# Mutating a nanobody against a ClpX-type ZB domain protein

The target was a ClpX-type ZB domain-containing protein from Phycisphaerae.

Target sequence: MFKPGTDENNVQMSDVLCDFCHREWTDELPLLEGHRGRMICGNCLSIAYQLLANERSSNAEAGYTCTLCREGPEDRAALDRTEERGWASPATGAAVCARCVRQAAGALHKDPDFPWSKPPRVAPS

Starting nanobody, numbered sequentially rather than by an antibody scheme: QVQLQESGGGLVQPGGSLRLSCAASGTLSRSLGVGWYRQAPGKERELVASILFGDNTDYAESVEGRFTISRDNVKNTLYLQMNSLKPEDTAMYYCRDYRRDSWGQGTQVTVSS

Computed backbone of the complex, before any changes:
């Protein structure tokens, strides 16, 4: 998200926040942009990826709206995605779907500016 | 710093088409959006179209259905296909890469009879 009063013609890194933790964009904290200026940072992406991809679990309510793609339960049903897992941030309550987390992880993993990688899977017990 | 250079603007009649190009001197961002903005005389610069992660796109309501944004990551080039052009589309068009904090010089699009 952009801070209130941000000048769109002169956006500074400190004007841009993660929608999931409200930390500012920095050289050490990459952000990925979703629809309508919504943002997820690398730290929140790692946490979401761990829950949704590695653990194959969900903590978002079934009726959640994804912050990054803006799809709600009706949109997902129309696209045959009714069982989409979601991660809800404990810090802000914002939620993100597993589809967006997978796409964002793929994009950030390939980004030459940041040494981000997918969280390792915990060995099966 | 990545340098951006727009081209493809010009004078066109209403209903016509133009294709804008934005050549980047290096890799365009894959994490933050890259996109096209425009500024008409006496108006604020506004977003026209952007490409996001996973090739998702956003369009301004005024251009949706008429304009198509795309990118070529091999050529490091961003495109804007503009169809069904209207006099209201007359503006200086700029490309931007937020991660690089880079703007192009702009290319003029003029739609008049």
């Amino acid at each position: 998200m952009f801070k209130p009063g941000t000048d769109e013609n002169n956006v500074q890194m400190s004007d841009v926040l993660c929608d999931f933790c409200h930390r500012e964009w920095t050289d050490e904290l990459p952000l990925l942009e979703g629809h309508r200026g919504r943002m997820i940072c690398g730290n929140c992406l790692s946490i979401a990826y761990q829950l949704l991809a590695n653990e194959r679990s969900s903590n978002a309510e079934a009726g959640y709206t994804c912050t990054l793609c803006r799809e709600g339960p009706e949109d997902r049903a129309a696209l045959d995605r009714t069982e989409e897992r979601g991660w809800a941030s404990p810090a802000t309550g914002a939620a993100v779907c597993a589809r967006c987390v997978r796409q964002a992880a793929g994009a950030l993993h390939k980004d030459p500016d940041f040494p981000w990688s997918k969280p390792p899977r915990v060995a099966p017990s | 710093q990545v340098q951006l250079q727009e081209s493809g603007g010009g004078l066109v009649q209403p209903g016509g088409s133009l294709r804008l190009s934005c050549a980047a001197s290096g890799t365009l961002s894959r994490s933050l959006g890259v996109g096209w903005y425009r500024q008409a005389p006496g108006k604020e610069r506004e977003l026209v179209a952007s490409i996001l992660f996973g090739d998702n796109t956003d369009y301004a309501e005024s251009v949706e259905g008429r304009f198509t944004i795309s990118r070529d990551n091999v050529k490091n080039t961003l495109y804007l296909q503009m169809n069904s052009l209207k006099p209201e589309d007359t503006a200086m068009y700029y490309c931007r890469d937020y991660r690089r904090d880079s703007w192009g010089q702009g290319t003029q699009v003029t739609v008049s009879s």

All structures and binding outcomes here were predicted by a model, not measured.

## Step 1: G33P, D58G, R96I

The backbone of binder G33 (CDR1) hydrogen-bonded to target E33, D58 (CDR2) hydrogen-bonded to target H35 and the R36 backbone, and R96 (CDR3) grazed target E8 and V11. The three mutations severely compromised predicted affinity. No reliable complex emerged. Proline lacks an amide hydrogen and glycine lacks a side chain, so hydrogen bonds at both 33 and 58 may have been lost.

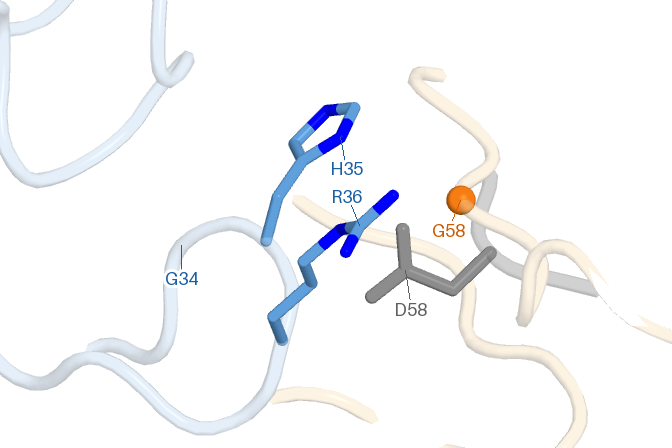
D58G near target G34, H35 and R36, with the old side chain gray, the new one orange and target residues blue. The close-ups each come from a single predicted structure, whose polar contacts are dashed; the description keeps to bonds found in a majority of the models.

## Step 2: N56I

Binder N56, in CDR2, hydrogen-bonded to Q103 on a target helix. N56I left the nanobody a weaker predicted binder. I56 lay against target H35 instead, while binder R99 gained a salt bridge to target D111. Isoleucine's side chain cannot hydrogen-bond, and the new contacts apparently did not make up for the amide.

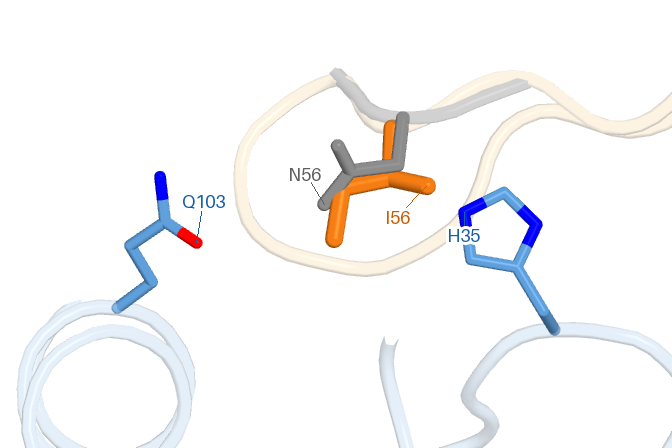
N56I with target H35 and Q103.

## Step 3: S31I, L52V, F53S

Binder S31 (CDR1) touched target L32 and hydrogen-bonded to D111 and, backbone to backbone, to E33. In CDR2, L52 covered target E33, G34 and H35, and F53 nestled among target L32, E33, L68, C100, Q103 and A104. With these swaps, the binder ended up far weaker in the prediction. Its placement was uncertain. Losing the hydroxyl at 31 or putting a polar group at 53 could each have contributed.

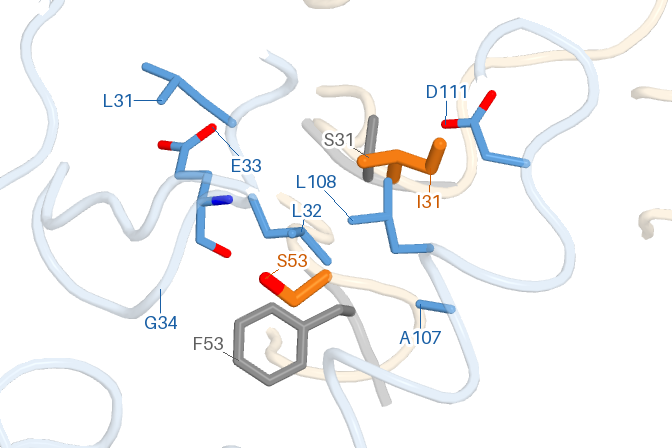
S31I and F53S laid onto the earlier pose, near target L32, E33, L108 and D111.

## Step 4: F53H

Binder F53 sat in the largely nonpolar patch between the target's L32 strand and its Q103–A104 helix. The F53H mutation sharply reduced predicted affinity. The model could not settle on a binding mode. Histidine retains a flat ring but adds polar nitrogens, which were probably costly to bury there.

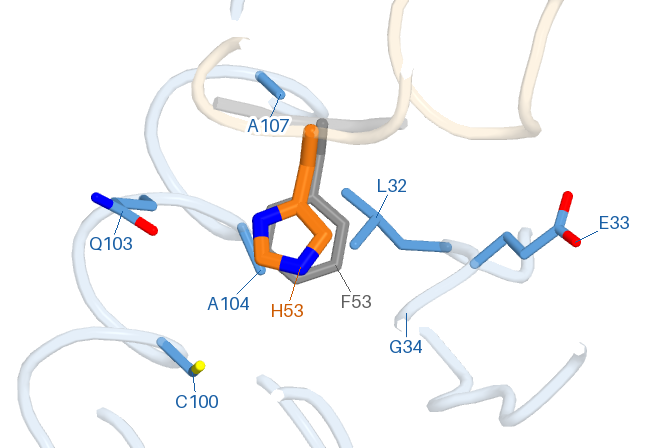
F53H beside target L32, E33, Q103 and A104.

## Step 5: S31H, L52R, R100H

Binder S31 bonded to target E33 and D111, L52 lay along target E33–H35, and R100 (CDR3) formed a salt bridge with target D113. These mutations left a much weaker predicted binder. No trustworthy pose was available to explain it, though the larger side chains at 31 and 52 may have crowded the target strand.

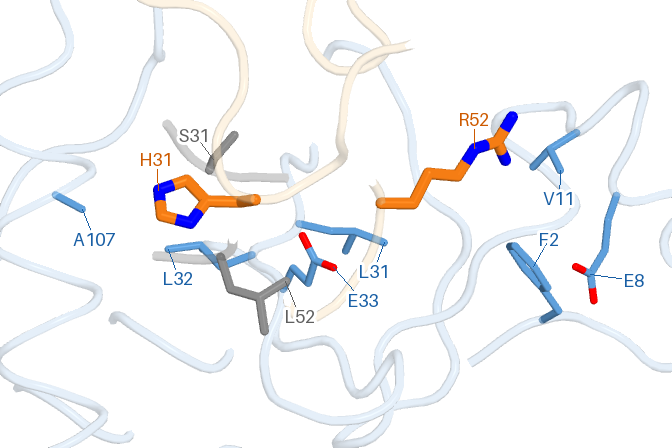
S31H and L52R near target L31, L32 and E33.

## Step 6: S31T

Binder S31 rested on target L32, paired with the E33 backbone and hydrogen-bonded to D111. With S31T swapped in, the nanobody ended up a stronger predicted binder. T31 kept those interactions and added packing against target L108 and D111, while binder R99 gained a salt bridge to D111. Threonine probably helped by filling a little more space without giving up the hydroxyl. S31T was carried forward.

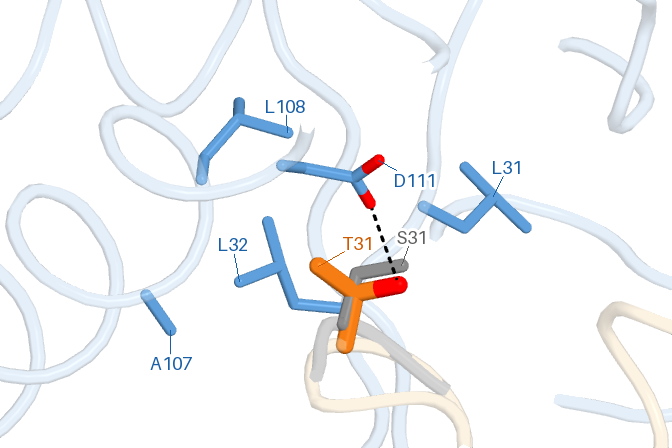
S31T among target L32, L108 and D111.

## Step 7: L32V, D58T, R99K

Binder L32 (CDR1) contacted target W25, L31 and M39, and D58 held target H35 and R36. R99 (CDR3) bridged to target D111 and D113 and leaned on F114. The mutations greatly compromised predicted affinity relative to the S31T design. V32 kept the same neighbors, but T58 only brushed H35. K99 retained D113 and touched W25 but lost D111 and F114, and binder R100 lost its salt bridge. The thinner polar network was a plausible cause, though no single mutation could be blamed.

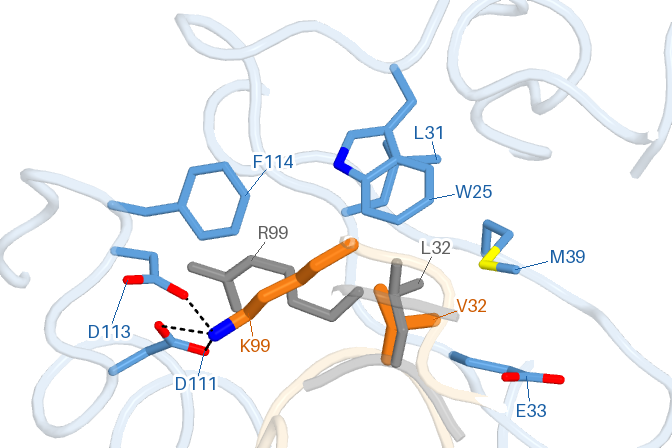
L32V and R99K with target W25, L31, M39, D111, D113 and F114.

## Step 8: G33L

Binder G33 met target E33 through a backbone hydrogen bond. G33L left the binder weaker in the prediction. L33 kept that bond and pressed against E33, but binder L32 lost target M39, and binder Y98 traded target V11 for F2. A side chain here seemed to nudge neighboring residues out of place.

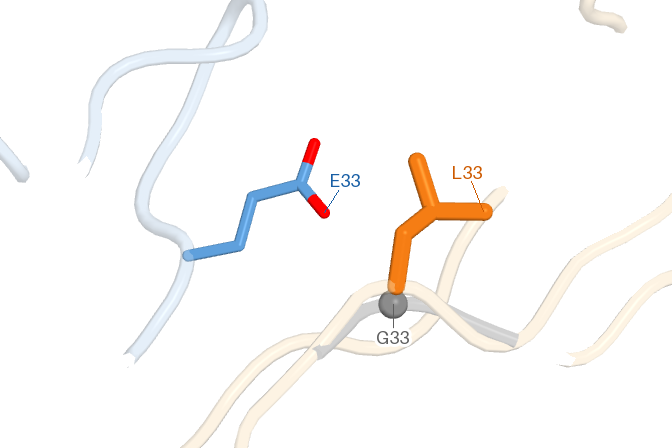
G33L next to target E33.

## Step 9: L52E

Binder L52 lay across target E33, G34 and H35. With L52E, the binder's predicted affinity ended up far below that of the best design so far. E52 sat close to the like-charged target E33, and neither it nor binder D58 packed against H35 any longer. Repulsion between the carboxylates was the likely penalty in this pose.

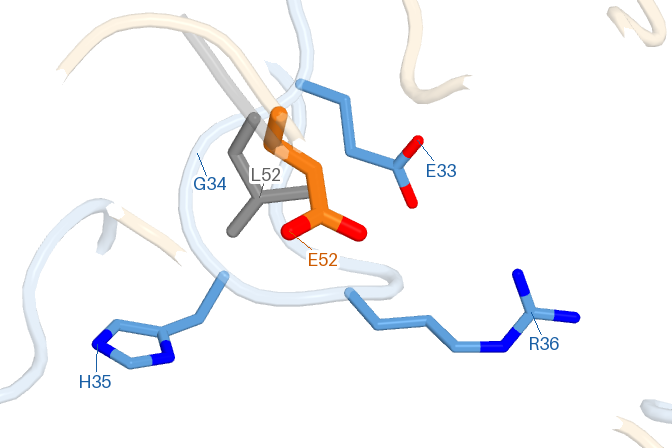
L52E alongside target E33, G34, H35 and R36.

## Step 10: F53L, T57D, D58Q

In CDR2, binder F53 occupied the patch around target L32, L68 and A104, T57 skimmed target H35, and D58 bonded to H35 and R36. The mutations cut predicted affinity drastically. The variant had no well-defined position on the target. Leucine preserved nonpolar character, so moving the acid from 58 to 57 was one suspect, but the effects could not be separated.

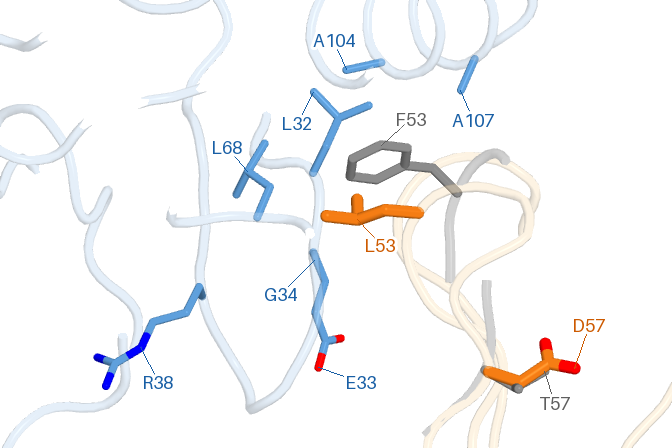
F53L and T57D laid onto the earlier pose, near target L32, E33, R38 and A104.

## Step 11: L32F, L52R, D58N

Binder L32 touched target W25, L31 and M39, L52 covered target E33–H35, and D58 engaged target H35 and R36. The combination left a far weaker predicted binder. The modelled complex was unreliable. Extra bulk at 32 or 52, or the missing charge at 58, might have been responsible.

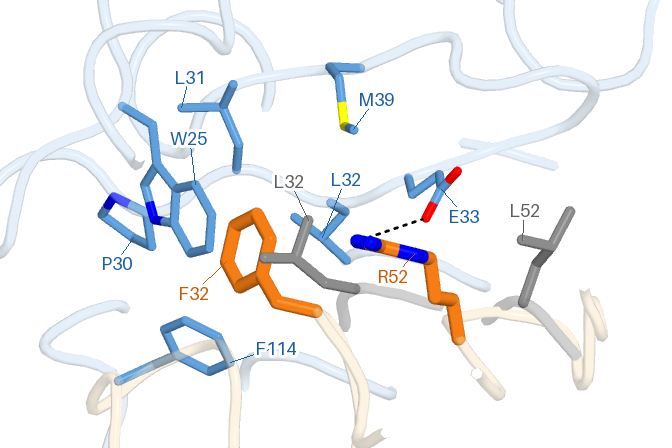
L32F and L52R near target W25, L31, E33 and M39.

## Step 12: R100L

Binder R100 formed a salt bridge with D113 in a target loop. With R100L swapped in, the nanobody was predicted to bind about as well as the best design so far. L100 made no lasting target contact, and binder Y98 picked up target F2. The bridge was apparently dispensable, perhaps because binder R99 already paired with D113. The mutation was not kept.

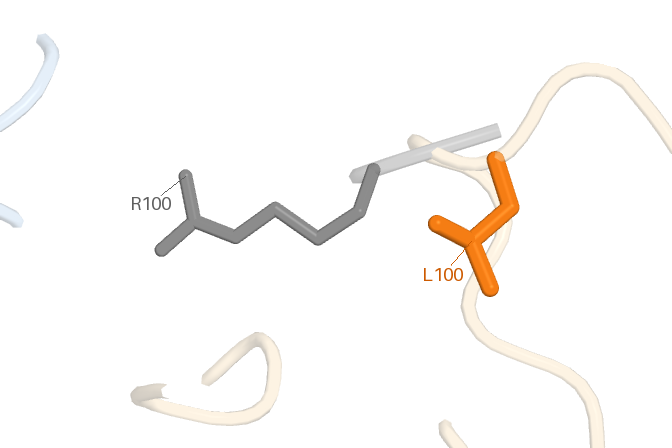
R100L, with the old binder laid onto the new pose and no target residue close enough to draw.

## Step 13: T31Y, L32M, D58L

Binder T31 fitted against target L32, L108 and D111, binder L32 met target W25, L31 and M39, and D58 bonded to target H35 and R36. These mutations heavily compromised predicted affinity. No convincing arrangement was found. Tyrosine may have been too large for the space at 31, and leucine could not reproduce the side-chain hydrogen bonds of D58.

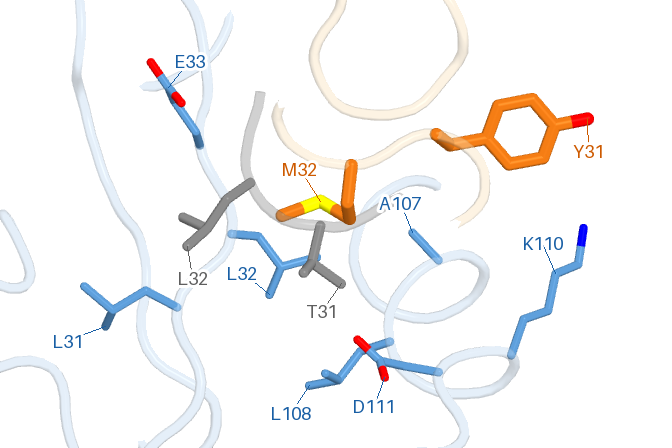
T31Y and L32M laid onto the earlier pose, near target L31, L32, L108 and D111.

## Step 14: L52G, F53V, R100H

Binder L52 spanned target E33–H35, F53 contacted target L32, E33, L68, Q103 and A104, and R100 bridged to target D113. The mutations left the nanobody a much stronger predicted binder, and all three were carried forward.

G52 and H100 made only glancing contacts. V53 kept the contacts of F53 except L68 and added a backbone-to-backbone hydrogen bond with target E33. Binder N56 now touched target G34, and framework Y37 and L47 reached target R36, though T31 lost target L108. Smaller side chains at 52 and 53 probably let CDR2 settle closer to the target strand, with valine keeping position 53 nonpolar. No mutation's individual share was established.

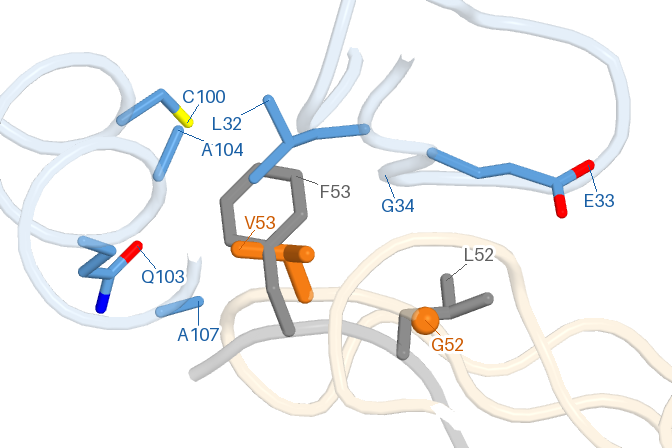
F53V and L52G with target L32, E33, G34, Q103 and A104.

## Step 15: T31Y, N56H, D58L

In the new best design so far, binder T31 touched target L32 and D111 and paired with the E33 backbone. N56 lay against target G34, H35 and C69, while D58 bonded to target H35 and R36 and formed a salt bridge with R70. With these swaps, the binder ended up far weaker in the prediction. Its pose was unresolved. T31Y and D58L recurred from step 13, again suggesting crowding at 31 or lost polar contacts at 58.

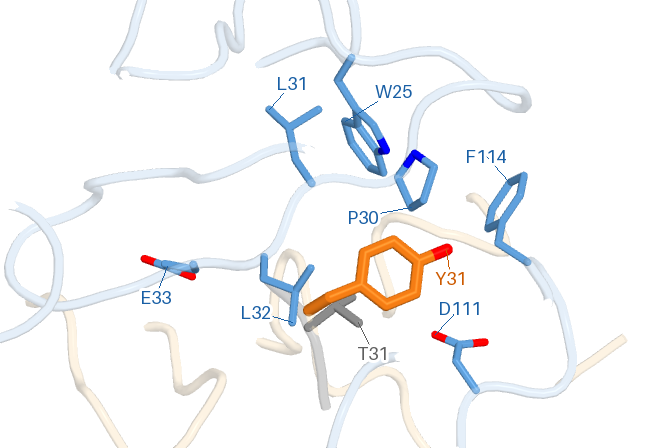
T31Y near target L31, L32, E33 and D111.

## Step 16: N56S

Binder N56 was tucked against target G34, H35 and C69. The N56S mutation steeply lowered predicted affinity. The model gave no dependable pose, so the contacts could not explain the loss. Since isoleucine had also fared worse on the starting design, the site may need both asparagine's size and its polarity.

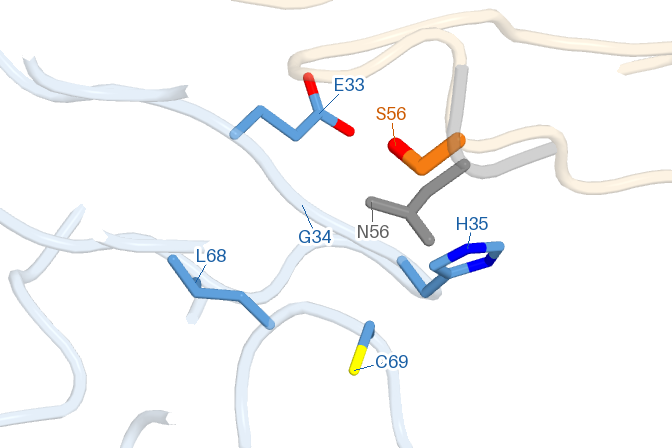
N56S near target G34, H35, L68 and C69.

## Step 17: G33N, G52E, R99K

Binder G33 hydrogen-bonded through its backbone to target E33, and G52 lightly touched target E33 and G34. R99 contacted target W25 and F114 and bridged to D111 and D113. The mutations left a far weaker predicted binder. N33 added hydrogen bonds to target E33 and G34, E52 bonded to H35, and K99 kept both bridges but lost W25. However, the pose shifted, breaking the V53 backbone bond and both framework contacts with target R36. Replacing the two glycines probably prevented the close approach.

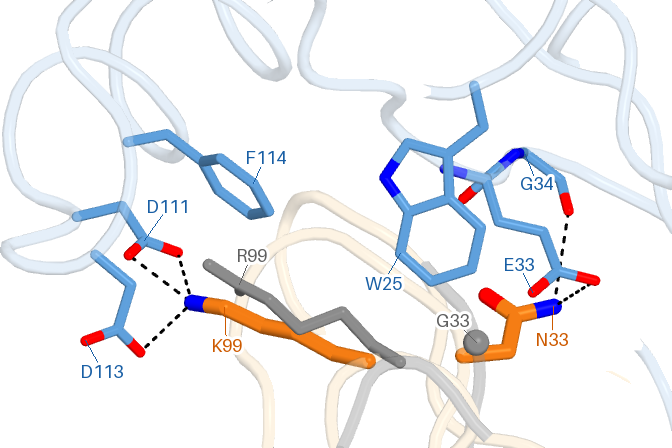
R99K and G33N with target W25, E33, G34, D111, D113 and F114.

## What this target wants from a binder

The best design overall came from step 14 and carried S31T, L52G, F53V and R100H. Its interface was modelled with confidence, and it was predicted to bind far better than the starting nanobody.

Final sequence: QVQLQESGGGLVQPGGSLRLSCAASGTLSRTLGVGWYRQAPGKERELVASIGVGDNTDYAESVEGRFTISRDNVKNTLYLQMNSLKPEDTAMYYCRDYRHDSWGQGTQVTVSS

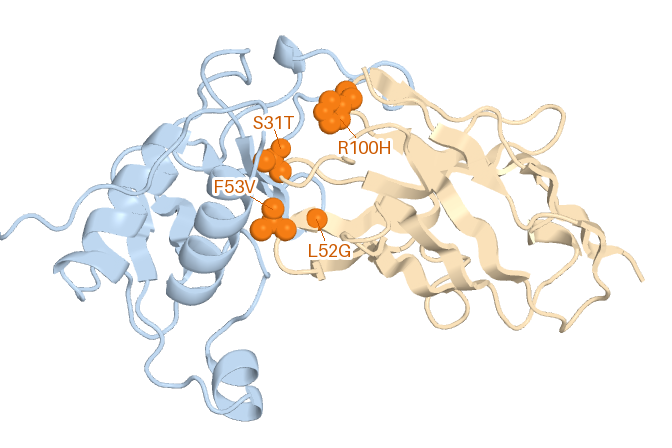
The final complex, with the target pale blue, the binder pale orange and the side chains that differ from the start as orange spheres.

The predictions favored close backbone contact along target E33–H35, made by binder T31, G33, V53 and T57. That fit went with a small hydroxyl-bearing residue at 31, glycine at 33, and glycine at 52 paired with a compact nonpolar residue at 53. Asparagine was preferred at 56, and framework Y37 and L47 extended the interface to target R36.

Binder L32 met the target's hydrophobic W25, L31 and M39, and Y98 covered target F2 and V11. Binder D58 complemented target H35, R36 and R70, while R99 paired with target D111 and D113. Every variant that changed 32, 58 or 99 fared far worse, but always alongside other mutations, so those preferences were less certain. Position 100 did not need its charge.

Single mutations argued against leucine at 33, an acid at 52, histidine at 53, and isoleucine or serine at 56, while combinations cast doubt on bulky residues at 31. Overall, the models favored small side chains where the two backbones meet, with complementary charges on either side.